Redesigning an antibody Fv against a Chloroflexota MoaD/ThiS family protein

The starting design is an antibody Fv that sits across the strands and neighboring loops of its target, a MoaD/ThiS family protein from Chloroflexota.

Target sequence: MRVTLFANFREHAGVKSFDLDLPACTTVQQAVEAIIQRYPALRRHWLNEAGEIHAHVHIFVNGEEYLTLPEAERTLLQPQDSLDFFPPVAGGQL

Starting design: VH: EVKLEESGGGLVQPGGSMKLSCVASRFSESFPIINWVRQSPEKGLEWVAQIKSKSQNYATHYAESVKGRFTISRDDSKSSVYLQMNNLRAEDTGIYYCTGILYDNWGQGTLVTVSA VL: DIVMTQAAPSVPVTPGESVSISCRSSKSLSKSKSKYLLYWFLQRPGQSPQLLIYRASIRASGVPDRFSGSGSGTAFTLRISRVEAEDVGVYYCMQLLRRPYTFGAGTKLELK

The two are predicted to dock like this:
Amino acid sequence: MRVTLFANFREHAGVKSFDLDLPACTTVQQAVEAIIQRYPALRRHWLNEAGEIHAHVHIFVNGEEYLTLPEAERTLLQPQDSLDFFPPVAGGQL
Amino acid sequence: EVKLEESGGGLVQPGGSMKLSCVASRFSESFPIINWVRQSPEKGLEWVAQIKSKSQNYATHYAESVKGRFTISRDDSKSSVYLQMNNLRAEDTGIYYCTGILYDNWGQGTLVTVSA
Amino acid sequence: DIVMTQAAPSVPVTPGESVSISCRSSKSLSKSKSKYLLYWFLQRPGQSPQLLIYRASIRASGVPDRFSGSGSGTAFTLRISRVEAEDVGVYYCMQLLRRPYTFGAGTKLELK
């Protein structure tokens, strides 16, 4: 699947976009965790201490926000899917 | 910070055609998903159309009121999104805004007036 | 289509007062219990809409903390404490749960 990072997420990871090969039946939550294993600097920006996706992080699956999907963070991903990560609204600067 | 700028509005007769442009600055190779939203005194704010990015095969969505008459398109090399409006009606009159997928950045709008 | 209703077309206010603006949706704006796809915008005279609140309760960056959003299911409230003159304009709620994305008719905040 194609992963694209926006704004300051690019700086934290050191990459704008990359391909991610995950097993069939991988969820959005599992993809987030796999990306963090590859780019550990993203963890504090994407997950709280309980491992839940921060409420202010925007994740788009094929251009659809994951929260609009029936299974949300448990949505199953396909190899051809796109996954886009946006920081908090207004650029996410600190 | 992304900046959006609309252009191409003006006066047109019913049944006429017009093409709006939305130019975006500060976008990378992955030029973002863009929406058109219009505003009129009678209908208020109304979502019109969406075009997704290259990674989503430029998929499009339209409000039912414009389906078949309006075509959203894009040229990523020019950081531009277009709205081709055909068979215009009086109820299409309004200010047309482009905005991103997060709705946190809006252009200044371009006025379209459909009047005999 | 999800219908968004703002029952009050205008709300008069004296600077320094607090005010609440209501928005109702014809359908629950969440697929999960606590993450609502309800957005609030301010449109000042002669300007484009400006995002204030996203996901019902999260302030957009740069929005003063006197603005707060609350609500759940189908009923949502924007609260503005200690209203200032710059807060004058029309407030719109919007749902982003499903296309067509829809707006309320707006609530105009007027001084006095």

Residues are numbered sequentially along each chain. The heavy-chain CDR-H3 covers target H58, F60 and F86, while CDR-H2 meets target N62 to E64. The light chain lies along target A55 to H58 and E64 to T68, and both chains reach target V89 and A90.

Every structure here is modeled, and every binding outcome is a prediction from those models rather than a measurement. Each candidate is made from, and compared with, the best design so far, called the baseline.

1. Heavy-chain E29D and P32F change CDR-H1 residues that make no lasting target contact. Would this candidate lose grip on the target? Result: No, its predicted grip tightens, and it becomes the baseline. Heavy-chain D29 meets target F6 and forms a salt bridge with R10, while heavy-chain F32 nestles against target F6, F60, D84 and F86. The new ring probably buries an aromatic patch, though either replacement could contribute.

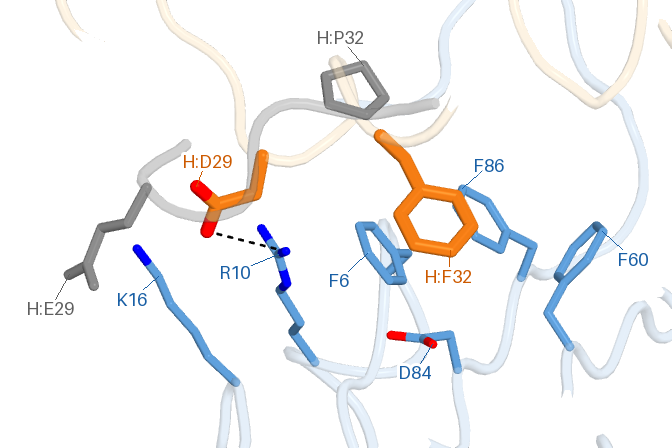
Heavy-chain E29D and P32F near target F6, R10, F60, D84 and F86, with the old binder laid onto the new pose, old side chains gray, new ones orange and target residues blue. In every panel, a dashed line is a polar contact in that particular model; the text follows the consensus of the predictions, so the two can differ.

2. Heavy-chain F32P replaces the ring on that patch, heavy-chain I101L alters a contact with target F60, and light-chain L97H changes a residue grazing target L67 and T68. How does the candidate fare against the baseline? Result: It is predicted to fare far worse. Heavy-chain P32 loses the patch, although L101 adds target F86. Light-chain H97 stays marginal. Uncovering the aromatic surface is the likeliest cost.

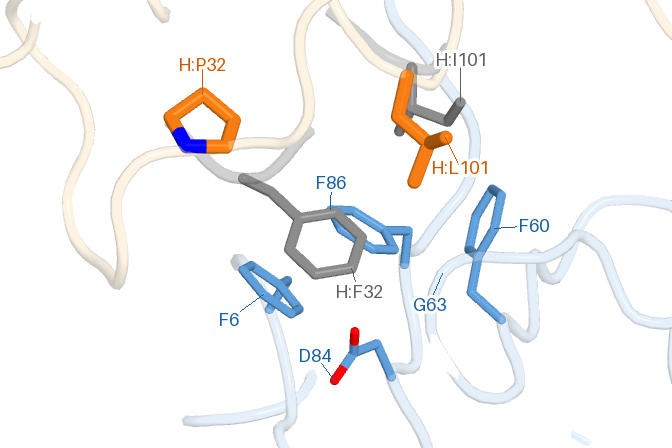
Heavy-chain F32P and I101L beside target F6, F60, D84 and F86.

3. Light-chain Y54I replaces a framework tyrosine that lies against target H56, H58 and V89 and hydrogen-bonds to the V89 backbone. Light-chain L97F enlarges the residue near target L67 and T68. Does complementarity improve? Result: No, predicted binding is about unchanged, and neither is kept. Both new side chains only brush the target. The tyrosine may be dispensable, or the phenylalanine may offset its loss.

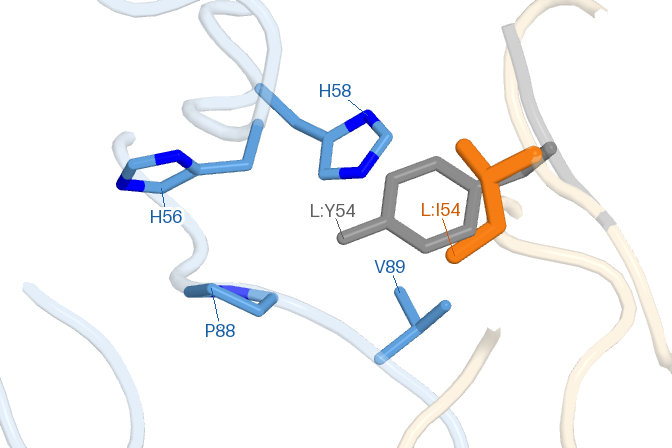
Light-chain Y54I beside target H56, H58 and V89.

4. Heavy-chain S55E changes a CDR-H2 residue just within reach of target S82, and light-chain L97F returns. Do they hurt binding? Result: No, they are predicted to help, and both join the baseline. Each still only skims the target. Elsewhere, light-chain L37 gains target E65, and heavy-chain Q56 loses a hydrogen bond to target D84. These contacts do not explain the gain.

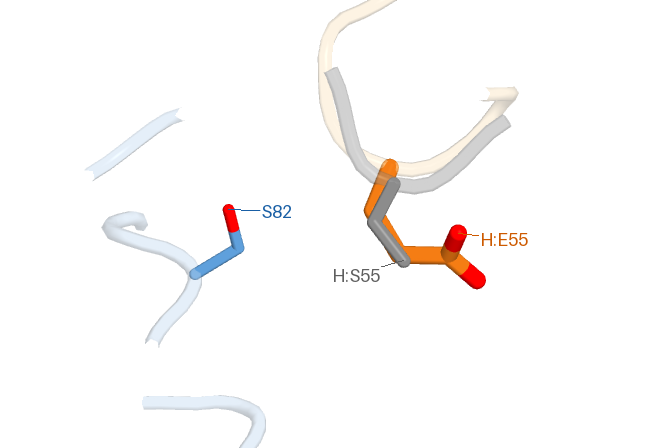
Heavy-chain S55E beside target S82.

5. Light-chain S61H, F97N and R99G come together. S61 touches target A90 and makes backbone hydrogen bonds with V89 and G91. Light-chain F97 grazes target L67 and T68, and light-chain R99 forms a salt bridge with target E64. Would the grip loosen? Result: Yes, the modeled grip loosens, and the baseline stands. Light-chain H61 keeps the backbone bonds, which need no particular side chain, and N97 stays peripheral. Glycine cannot pair with target E64, a plausible cause of the decline.

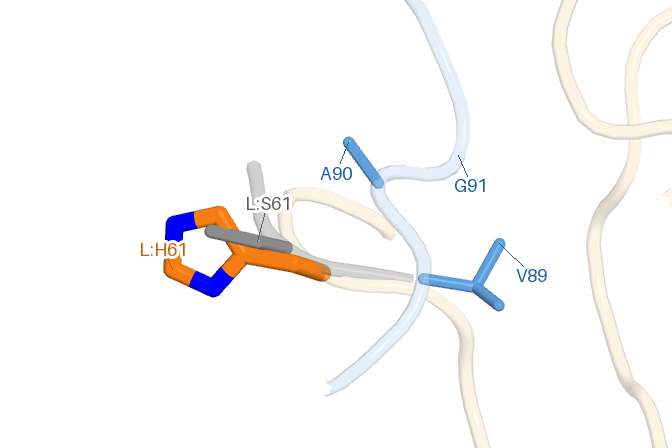
Light-chain S61H beside target V89, A90 and G91.

6. Heavy-chain Q56H replaces a residue that rests on target N62 and G63 and hydrogen-bonds to S82. Light-chain F97L and R99G alter the marginal contact with target L67 and T68 and the bridge to E64. How does this candidate compare? Result: Its predicted binding is far worse. The histidine keeps the glutamine's contacts and adds a bond to the target G63 backbone. However, heavy-chain K52 loses its bond to the target N62 backbone, and light-chain G99 leaves the bridge broken. These polar losses may add up.

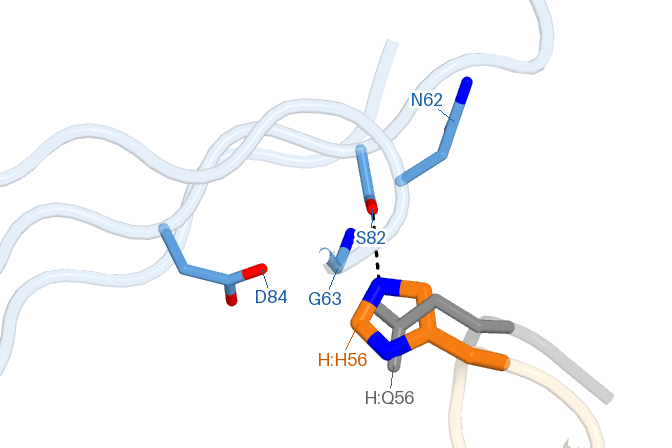
Heavy-chain Q56H beside target N62, G63, S82 and D84.

7. Light-chain Y39W enlarges a residue at the fringe of target H58, and light-chain I58T changes a CDR-L2 residue resting on target A55 and H56. Does the fit improve? Result: No, computed binding worsens, so both are dropped. Neither new residue holds a target contact, and light-chain A60 loses target A90. Threonine may be too small and polar to cover what isoleucine does.

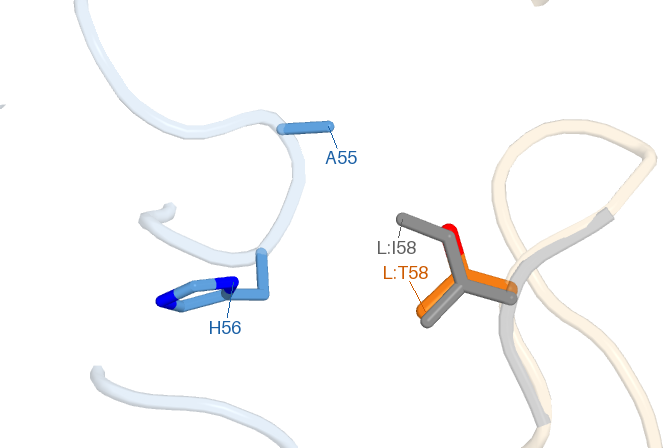
Light-chain I58T beside target A55 and H56.

8. Heavy-chain D29L removes the charge paired with target R10, and light-chain L37K puts a charge where leucine touches target E65 and L67. Do these replacements hurt binding? Result: Yes, the prediction is far worse, and the baseline stays. The candidate cannot be placed reliably on the target, so its contacts are unknown. A lost salt bridge or a charge beside nonpolar target L67 could be responsible.

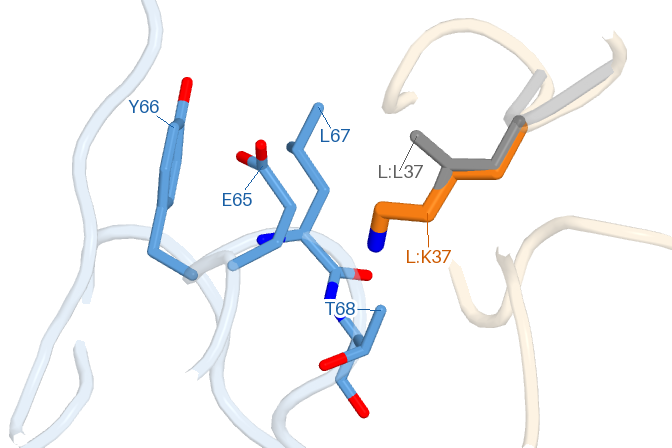
Light-chain L37K near target E65, Y66, L67 and T68, with the candidate laid onto the earlier design's pose.

9. Heavy-chain Q56M removes the amide bonded to target S82. Heavy-chain L102F enlarges the CDR-H3 residue seated among target H58, F60, F86 and V89. Would the candidate lose grip? Result: Yes, its expected grip weakens, and it is set aside. Methionine loses the hydrogen bond. Phenylalanine keeps the leucine's partners, but light-chain L51 loses target V89 and light-chain Y54 loses target H56. Crowding by the ring and the missing bond are both possible causes.

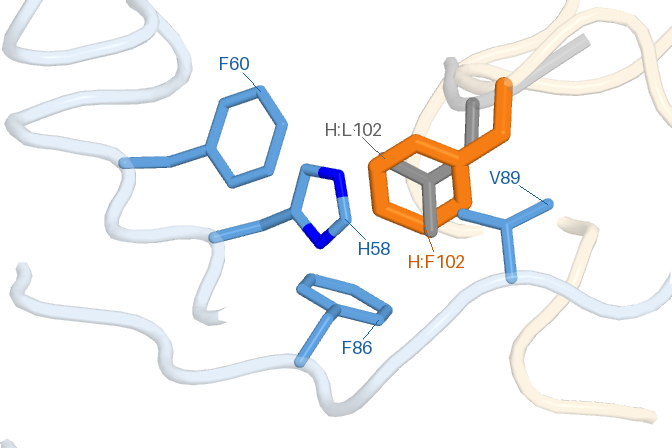
Heavy-chain L102F among target H58, F60, F86 and V89.

10. Heavy-chain I33N changes a contact with target G63, and heavy-chain L102T shortens the leucine beside target F60 and F86. Light-chain L37G removes the side chain touching target E65 and L67. How does the candidate fare? Result: It fares far worse in the prediction. Heavy-chain N33 bonds to the target G63 backbone, but heavy-chain T102 loses both phenylalanines and light-chain G37 loses contact. The new bond apparently cannot repay the lost nonpolar burial.

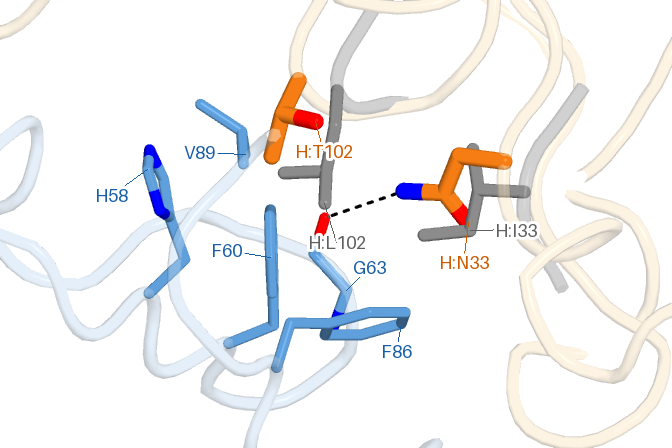
Heavy-chain L102T and I33N near target H58, F60, G63, F86 and V89.

11. Heavy-chain I33L and I101F replace isoleucines touching target G63 and F60, respectively. Does complementarity improve? Result: No, modeled binding is about the same, and the baseline is retained. Heavy-chain L33 loses contact, while F101 adds target F86. Meanwhile, heavy-chain F32 loses target F6 and heavy-chain L102 loses target F60. The larger ring seems to redistribute contact within an already occupied patch.

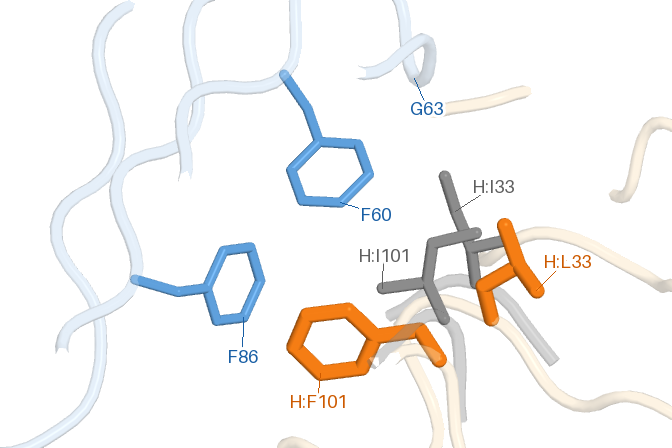
Heavy-chain I101F and I33L near target F60, G63 and F86.

12. Heavy-chain I101V and L102S shrink the residues over target F60 and its neighbors. Light-chain R55F replaces an arginine that touches target H58 and L67, bonds to the A55 and V57 backbones, and pairs with E65. Does binding suffer? Result: Yes, it is predicted to suffer greatly. Heavy-chain V101 reaches target F60 and F86, but heavy-chain S102 keeps only target V89. Light-chain F55 lies against target A55, H58 and L67 without the arginine's polar bonds. Both losses probably matter.

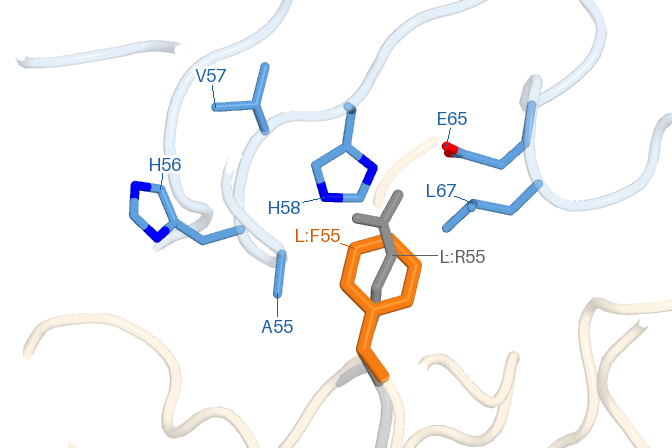
Light-chain R55F beside target A55, V57, H58, E65 and L67.

13. Heavy-chain L102R puts a charge among target H58, F60, F86 and V89. Light-chain Y54E replaces the ring on target H56, H58 and V89, and light-chain L96V trims a residue grazing target T68. Would the grip loosen? Result: Yes, the computed grip loosens, and none is kept. Heavy-chain R102 bonds to the target P87 backbone but loses F60. Light-chain E54 bonds to target H58 and the V89 backbone but loses H56, and light-chain V96 stays marginal. Burying charges here may cost more than the bonds return.

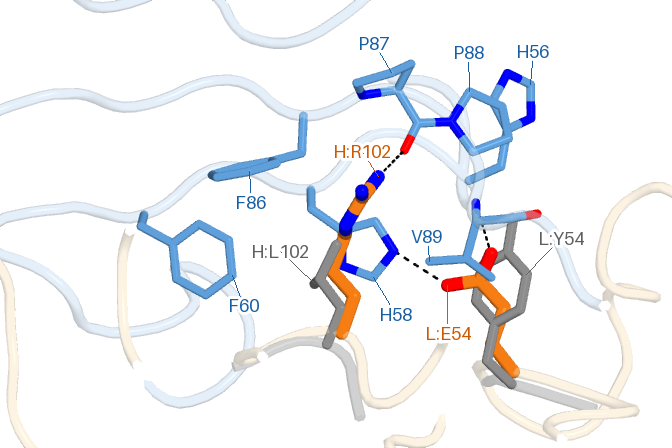
Heavy-chain L102R and light-chain Y54E near target H56, H58, F60, F86, P87 and V89.

14. Light-chain S32I, K35I and I58L come together. S32 has no lasting target contact, while K35 touches target L67 and bonds to Y66 and the I53 backbone. Light-chain I58 rests on target A55 and H56. How does this candidate compare? Result: It is predicted to fare better and becomes the baseline. Light-chain I32 reaches target E71 and A72, light-chain I35 covers target A55 and L67, and light-chain L58 keeps the old contacts. Light-chain K33 also gains a salt bridge with target E73, and light-chain F97 settles against target T68. Broader CDR-L1 coverage plausibly outweighs the lost hydrogen bonds.

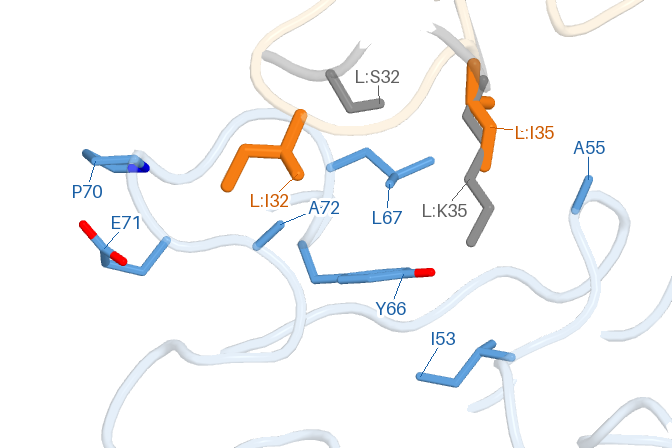
Light-chain K35I and S32I near target I53, A55, Y66, L67, E71 and A72.

15. Heavy-chain E55P changes a residue skimming target R2 and S82. Light-chain L37W and F97L alter contacts with target L67 and T68, respectively. Does the fit improve? Result: No, predicted binding worsens, and the baseline holds. Tryptophan spans target E65, L67 and T68, while the other new residues hardly engage. Light-chain I32, I35 and R55 lose their links to target E71, A55 and V57, respectively, suggesting that the bulky ring displaces its neighbors.

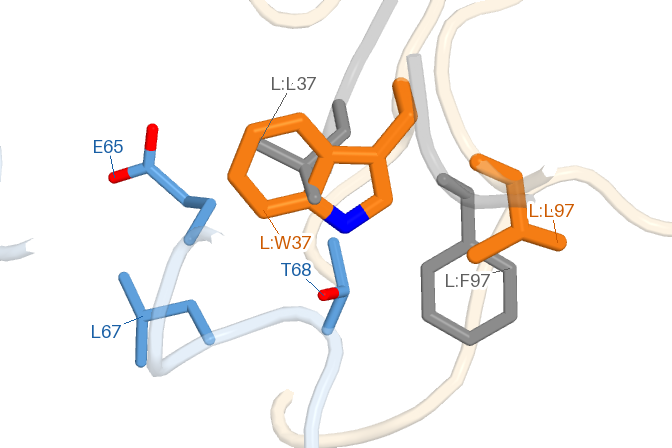
Light-chain L37W and F97L near target E65, L67 and T68.

16. Heavy-chain L102P replaces the leucine among target H58, F60, F86 and V89. Light-chain I35E adds a charge beside target A55 and L67, and light-chain R99K changes the partner of target E64. Do they hurt binding? Result: Yes, modeled binding is far worse. Both light-chain replacements keep their contacts, but the proline retains only target V89, and light-chain R55 loses target H58. Vacating the aromatic patch is the likeliest cause, though the glutamate may add to it.

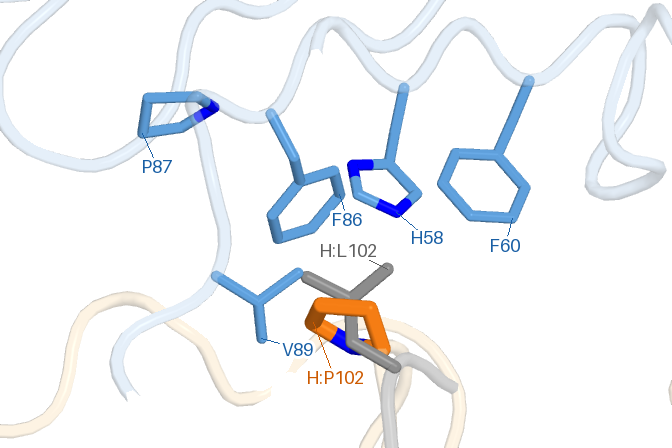
Heavy-chain L102P near target H58, F60, F86 and V89.

17. Heavy-chain D29E and F32P restore the starting residues at positions now touching target F6 and, for the ring, F60, D84 and F86. Heavy-chain Q56N shortens a residue that touches target N62 and G63 and bonds to S82 and D84. Would the candidate lose grip? Result: Yes, its predicted grip loosens, and it is not kept. Both restored residues lose contact, and the asparagine keeps only target N62 and S82. Lost aromatic cover and shorter reach probably both contribute.

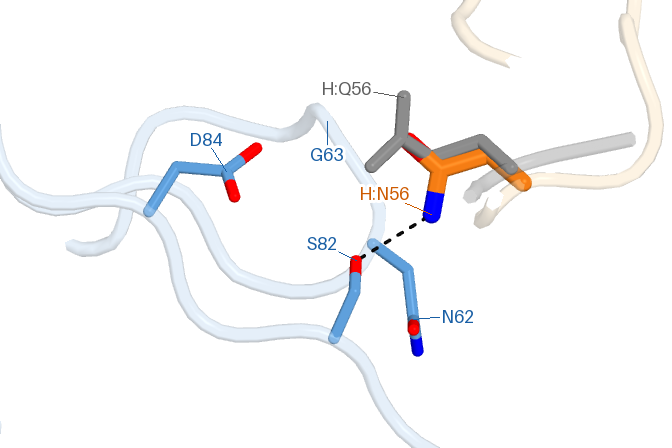
Heavy-chain Q56N beside target N62, G63, S82 and D84.

Candidate 14 is the best overall, with a confidently modeled interface and far better predicted binding than the start. It carries heavy-chain E29D, P32F and S55E, and light-chain S32I, K35I, I58L and L97F.

Final design: VH: EVKLEESGGGLVQPGGSMKLSCVASRFSDSFFIINWVRQSPEKGLEWVAQIKSKEQNYATHYAESVKGRFTISRDDSKSSVYLQMNNLRAEDTGIYYCTGILYDNWGQGTLVTVSA VL: DIVMTQAAPSVPVTPGESVSISCRSSKSLSKIKSIYLLYWFLQRPGQSPQLLIYRASLRASGVPDRFSGSGSGTAFTLRISRVEAEDVGVYYCMQLFRRPYTFGAGTKLELK

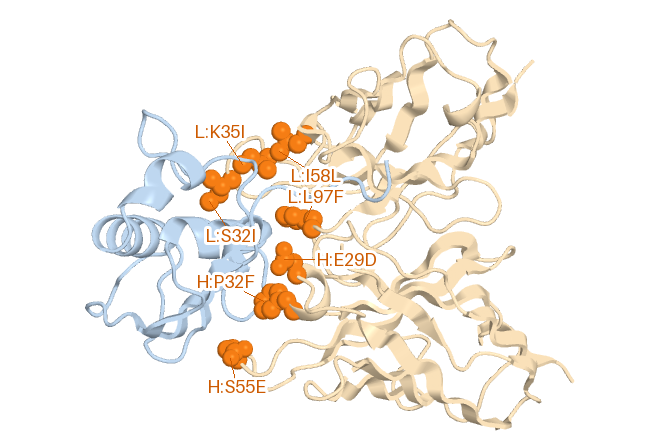
The whole final complex, with the target pale blue, the binder pale orange and side chains that differ from the start as orange spheres.

What does this target want from a binder? Replacements always come in groups here, so individual preferences are inferences. The predictions favor nonpolar cover over target F6, H58, F60 and F86, supplied by phenylalanine at heavy-chain 32 and leucine at heavy-chain 102. Every candidate replacing either is predicted to bind worse. They also favor medium aliphatic side chains at light-chain 32, 35, 37 and 58, along target A55, H56, L67, E71 and A72.

Around these patches, the predictions favor positive partners for target E64, E65 and E73, from heavy-chain K52 and light-chain R99, R55 and K33. Glutamine at heavy-chain 56 suits the polar target S82 and D84, and aspartate at heavy-chain 29 lies against target F6. The changes to avoid are removing the heavy-chain 32 ring, shrinking, enlarging or charging heavy-chain L102 or light-chain L37, and stripping the charge from light-chain R55 or R99.